# Mutating an antibody Fv against a bacterial carboxymuconolactone decarboxylase-like protein

The target was a bacterial carboxymuconolactone decarboxylase-like domain-containing protein.

Target sequence: MPRQTAPRALTSVAPKLVELTDDVLFGDVWERTELSPRDRSLVTVTALAALYRTEQLGFHLELALANGLTKEELGEALTHLAFYAGWPSAMTAVAQLKSIAEEPEGPNS

Starting Fv, numbered sequentially along each chain: VH: QVQLVQSGAEVKKPGASVKVSCKASGYTFTGFFINWVRQAPRQGLEWMGMIYHRNGFTRYAQKFKDRVTMTRDTSTSTVYMELSSLRSEDTAVYYCARTEPSEEKYLTEYWGQGTLVTVSS VL: DIVMTQTPLSLSVTPGQPASISCRSSESVRFNSYNNRLYWYLHKPGQPPQLLIYLVSNLYSGVPDRFSGSGSGTDFTLKISRVEAEDVGVYYCMQLMHLRSTFGGGTKVEIK

All structures and binding effects here were computed, and would need confirming by experiment.

## CDR-H2, CDR-H3 and the light-chain loops

Round 1 tried light-chain L99R, replacing a leucine that rested against target E62 and L65. The mutation was predicted to be deleterious. The arginine formed a salt bridge with target E62 and a hydrogen bond to the I100 backbone, but the pose shifted, and the heavy chain lost its bonds to target E31 and A66. Those losses may have outweighed the gains.

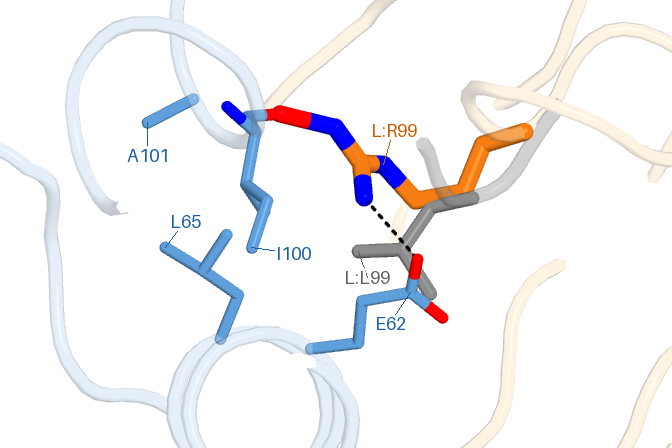
Light-chain L99R, with the old side chain gray, the new one orange, and target E62, L65, I100 and A101 blue. Throughout, dashed lines are the polar contacts of just the one model drawn; the text follows the consensus of the predictions, so the two can differ.

In round 2, heavy-chain R54K replaced an arginine salt-bridged to target E31. The predicted effect was neutral, and the starting design remained the current lead. The lysine only grazed target P37, suggesting that the bridge contributed little.

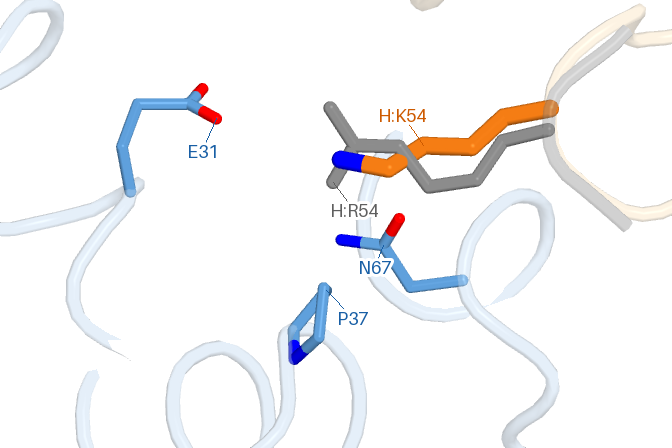
Heavy-chain R54K with target E31, P37 and N67.

Round 3 combined heavy-chain R54K with light-chain N32L/R100Y. The original residues had made, respectively, the bridge to target E31, a hydrogen bond to the target E55 backbone and a bridge to target E103. The set was predicted to be strongly deleterious. No reliable pose emerged, but since R54K alone had been neutral, suspicion fell on the loss of the light-chain polar contacts.

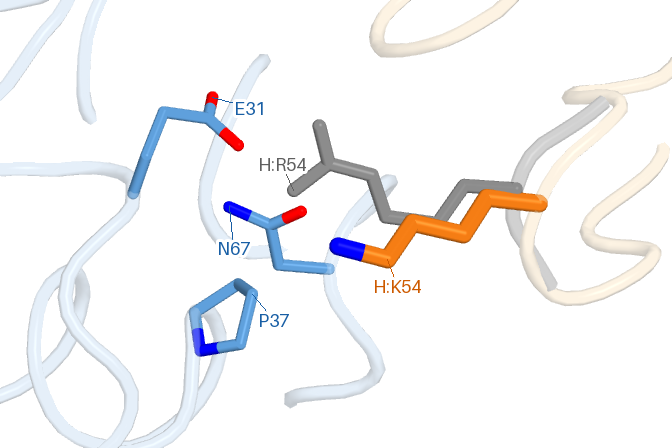
Heavy-chain R54K, laid onto the earlier design's pose, with target E31, P37 and N67.

Round 4 introduced heavy-chain R59N/E103F and light-chain N32H. The arginine and asparagine had hydrogen-bonded to the target backbone at I100 and E55, while the glutamate lay against target F59. The prediction was strongly deleterious. The complex could not be placed with confidence, leaving the cause unresolved.

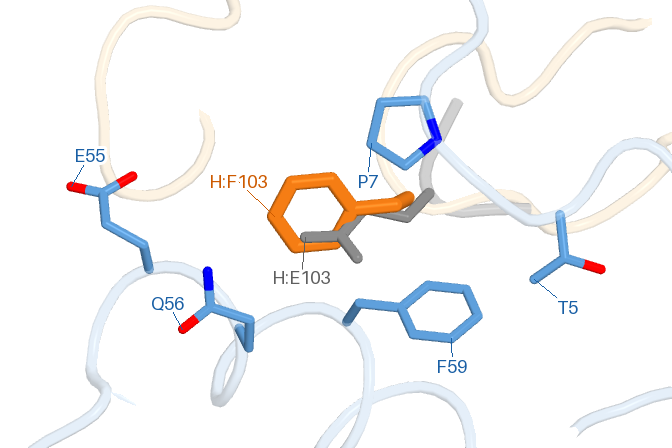
Heavy-chain E103F with target T5, P7, E55, Q56 and F59.

Round 5 tested heavy-chain N55S, where the asparagine hydrogen-bonded to the target A66 backbone. Predicted to be beneficial, this variant became the current lead. Serine kept the bond, the pose shifted, and heavy-chain R59 gained a hydrogen bond to the target A101 backbone. The shorter polar side chain may have let the loop settle more comfortably.

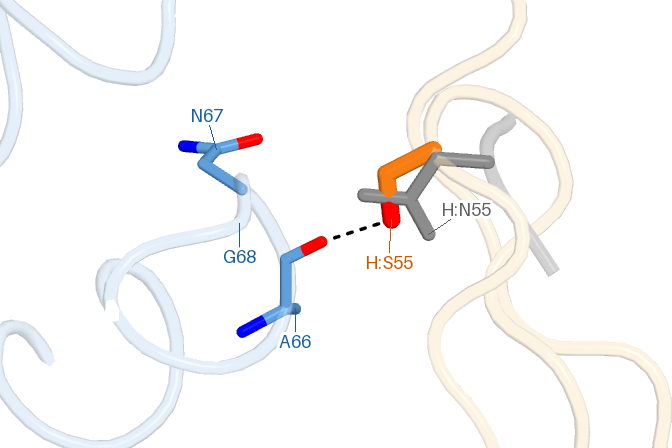
Heavy-chain N55S with target A66, N67 and G68.

## CDR-H1, CDR-L1 and their neighbors

Round 6 made heavy-chain F32Y/K105G and light-chain N36Y. Only the lysine had touched the target steadily, at R8. The combination was predicted to be beneficial and was carried forward. None of the new residues made a lasting contact, but heavy-chain E103 gained a backbone-to-backbone hydrogen bond with target T5 while losing its bond to H60. Removing a positive charge near target R8, or freeing the loop with glycine, could have helped, though no mutation was isolated.

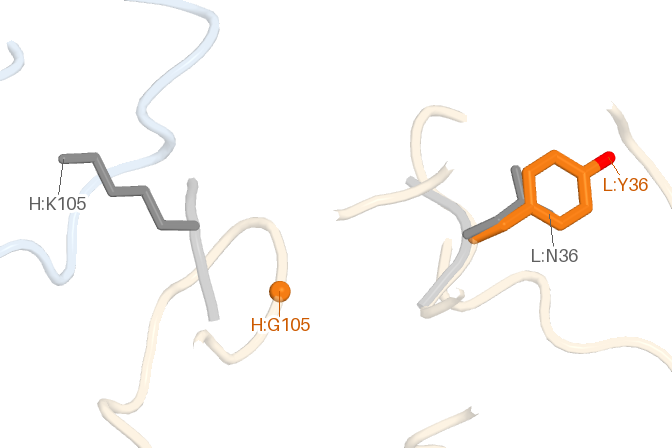
Heavy-chain K105G and light-chain N36Y, with the old binder laid onto the new pose.

In round 7, heavy-chain Y52D/P101N replaced residues touching target A66 and F59, and light-chain F31L removed a ring lying across target G58, F59 and E62. Together they were predicted to be strongly deleterious. There was no trustworthy pose to inspect, although putting polar groups against nonpolar surfaces was a plausible cost.

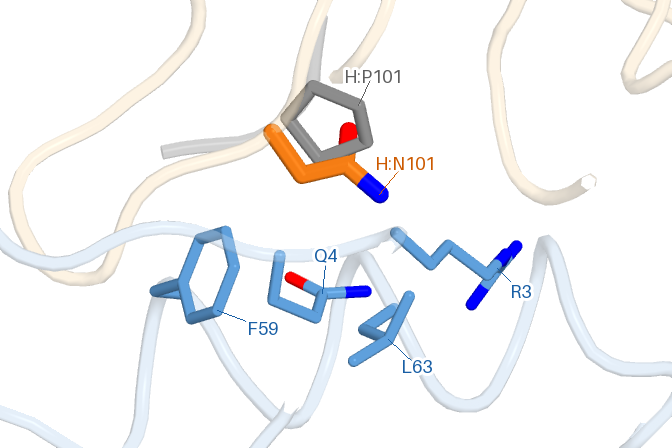
Heavy-chain P101N with target R3, Q4, F59 and L63.

Round 8 paired heavy-chain Y27L, at a contact with target M1, with light-chain F31K/R37A, which removed that same ring and a salt bridge to target E62. The prediction came out neutral, so the current lead stood. The leucine only brushed M1 and the alanine made no steady contact, but the lysine took over the bridge to E62, perhaps offsetting the losses.

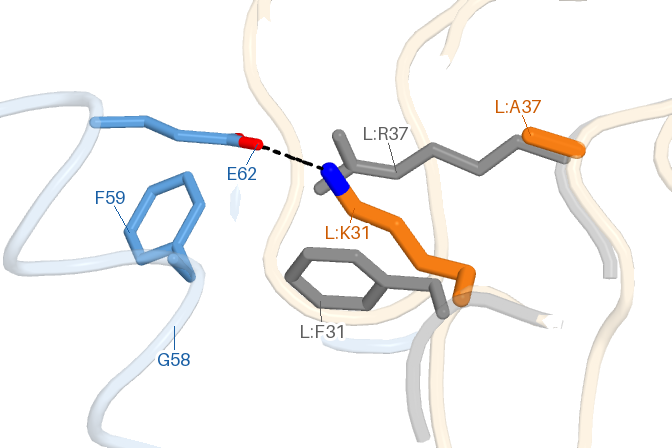
Light-chain F31K/R37A with target G58, F59 and E62.

Round 9 tried heavy-chain G31D at a glycine with no stable target contact. It was predicted to be neutral and was not kept. The aspartate bridged to target R3 but also sat near target E31, so attraction and repulsion may have canceled.

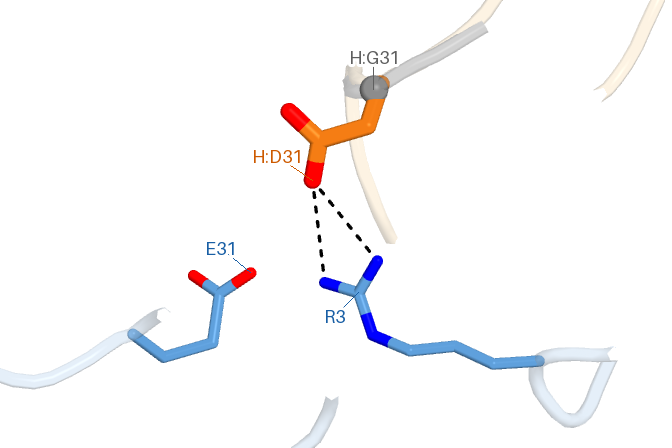
Heavy-chain G31D with target R3 and E31.

Round 10 made heavy-chain F29Y/S102I and light-chain R100N. The phenylalanine had touched target R3, the serine had hydrogen-bonded to the T5 backbone, and the arginine had rested on P104. A deleterious effect was predicted. Tyrosine added a hydrogen bond to target R3, but isoleucine lost the one to T5, and asparagine held no steady contact. Either loss could have been responsible.

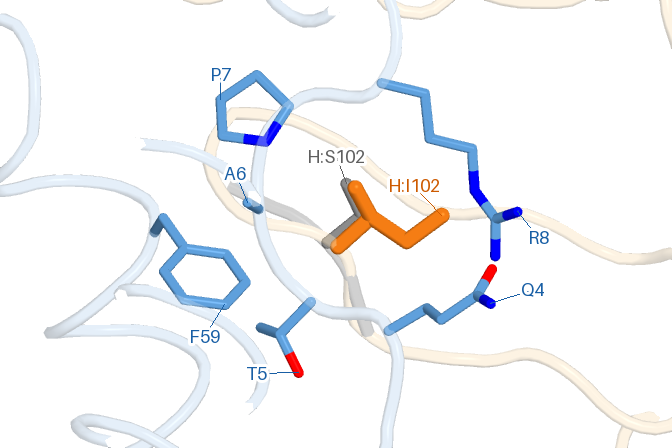
Heavy-chain S102I with target Q4, T5, A6, P7, R8 and F59.

## CDR-H3, CDR-H2 and CDR-L3

Round 11 introduced heavy-chain E100L/P101L and light-chain S101A. Of the old residues, only the proline had a consistent contact, with target F59. The set was predicted to be beneficial and became the current lead. Heavy-chain L100 packed against target P2 and Q4, and heavy-chain L101 spanned target F59, E62 and L63, while the alanine made no steady contact. Broader nonpolar packing was the likely gain.

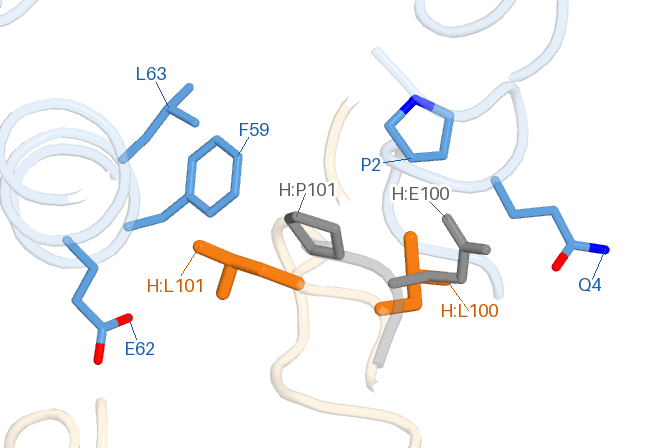
Heavy-chain E100L/P101L with target P2, Q4, F59, E62 and L63.

In round 12, heavy-chain S55V replaced the serine bonded to the target A66 backbone. This was predicted to be deleterious. Valine leaned on target N67 instead, and probably suffered for lacking the polar group that both serine and asparagine had offered.

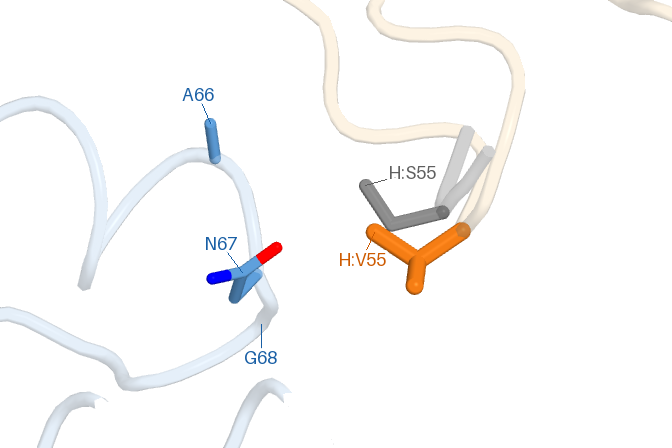
Heavy-chain S55V with target A66, N67 and G68.

Round 13 tested heavy-chain L101V/E103N and light-chain N32S. The leucine had covered target F59, E62 and L63, the glutamate had lain against T5, P7, F26 and F59, and the asparagine had skimmed E55. The predicted effect was strongly deleterious. Valine reached only F59, the new asparagine kept the T5 backbone bond but lost packing on T5 and F26, and serine still skimmed E55. The shorter heavy-chain residues probably covered this surface less well.

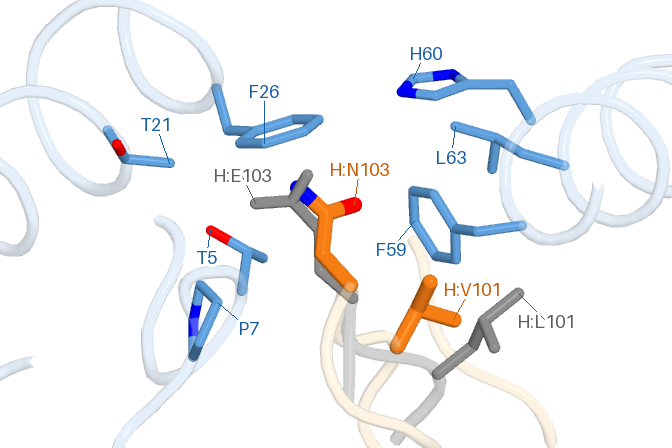
Heavy-chain L101V/E103N with target T5, P7, T21, F26, F59, H60 and L63.

Round 14 joined the heavy-chain reversions S55N/L100E to light-chain H98N. The serine had bonded to target A66, the leucine had touched P2 and Q4, and the histidine had engaged S99 and I100. This combination was predicted to be strongly deleterious. Both asparagines preserved hydrogen bonds to the target backbone, but the glutamate had no steady contact, making lost packing near the target's N-terminus a likely contributor.

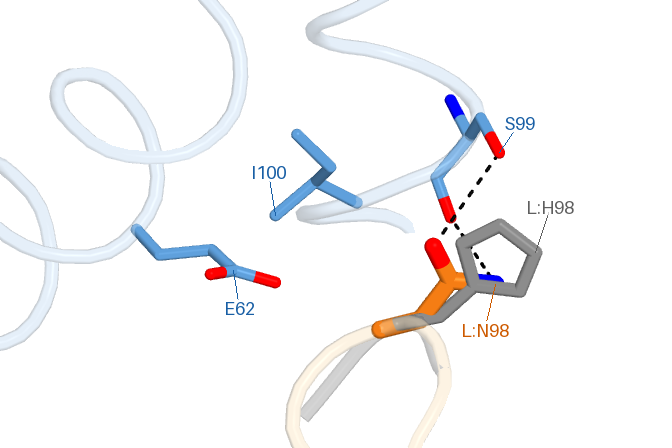
Light-chain H98N with target E62, S99 and I100.

Round 15 made heavy-chain L101P/E103D, at the two residues packed around target F59, with light-chain H98N beside target S99 and I100. The prediction was deleterious. The asparagine retained the histidine's contacts, whereas proline lost target E62 and L63 and aspartate lost F26. Heavy-chain L100 also left target P2 and Q4, again pointing to reduced packing.

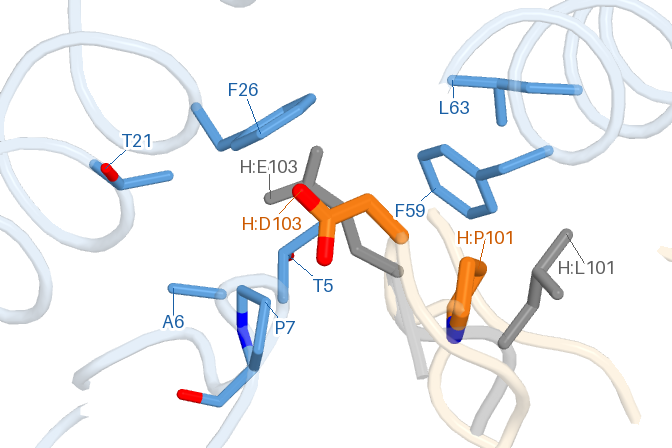
Heavy-chain L101P/E103D with target T5, A6, P7, T21, F26, F59 and L63.

In round 16, heavy-chain E103P replaced the glutamate whose backbone paired with that of target T5. It was predicted to be deleterious. Proline still touched target F26 and F59, but the pairing disappeared, as did the bond from heavy-chain E104 to target R8. Proline's rigid ring and missing amide hydrogen may have cost more than a new bond from heavy-chain S102 to target T5 recovered.

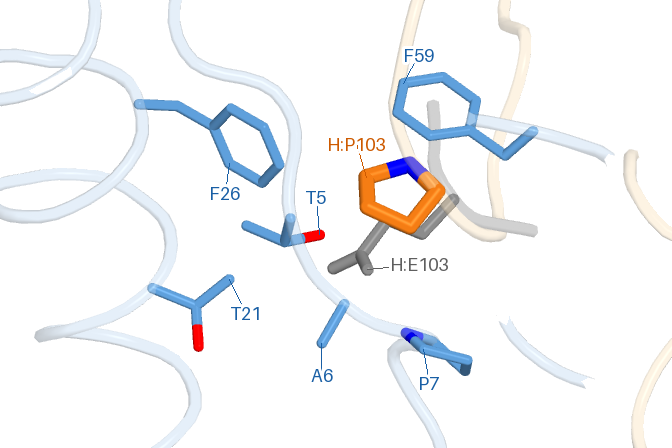
Heavy-chain E103P with target T5, A6, P7, T21, F26 and F59.

## The whole interface

The best design came from round 11 and was predicted to be a large improvement on the start. It carried heavy-chain F32Y/N55S/E100L/P101L/K105G and light-chain N36Y/S101A.

Final sequence: VH: QVQLVQSGAEVKKPGASVKVSCKASGYTFTGYFINWVRQAPRQGLEWMGMIYHRSGFTRYAQKFKDRVTMTRDTSTSTVYMELSSLRSEDTAVYYCARTLLSEEGYLTEYWGQGTLVTVSS VL: DIVMTQTPLSLSVTPGQPASISCRSSESVRFNSYNYRLYWYLHKPGQPPQLLIYLVSNLYSGVPDRFSGSGSGTDFTLKISRVEAEDVGVYYCMQLMHLRATFGGGTKVEIK

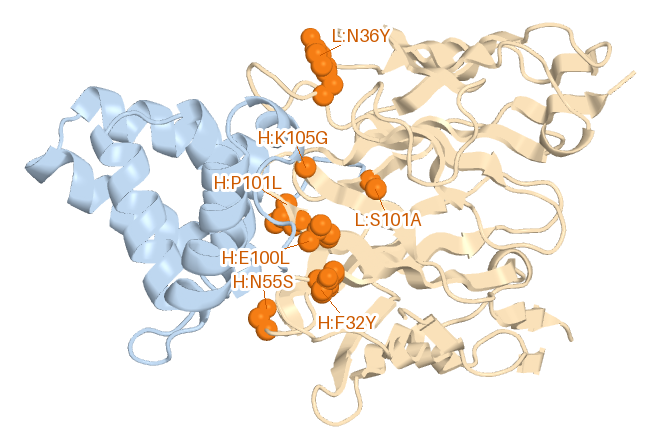
The final complex, with the target pale blue, the binder pale orange and side chains that differ from the start as orange spheres.

The predictions favored a CDR-H3 that covered the target's N-terminal stretch and the surface around F59. That meant leucine-sized nonpolar side chains at heavy-chain 100 and 101, and a long residue at 103 that reached target F26 while pairing with the T5 backbone. Heavy-chain 55 did best as a small hydrogen-bond donor to target A66, flanked by aromatics at 52 and 57. The favored design also kept light-chain L99 against target E62 and L65, and a light-chain positive charge near E62.

The predictions disfavored valine at heavy-chain 55, proline at heavy-chain 103 and arginine at light-chain 99. Less certainly, because the mutations came in groups, they argued against glutamate at heavy-chain 100, smaller residues at 101 and 103, and a positive charge beside target R8. New salt bridges offered no predicted gain when they came with a displaced pose or a nearby like charge.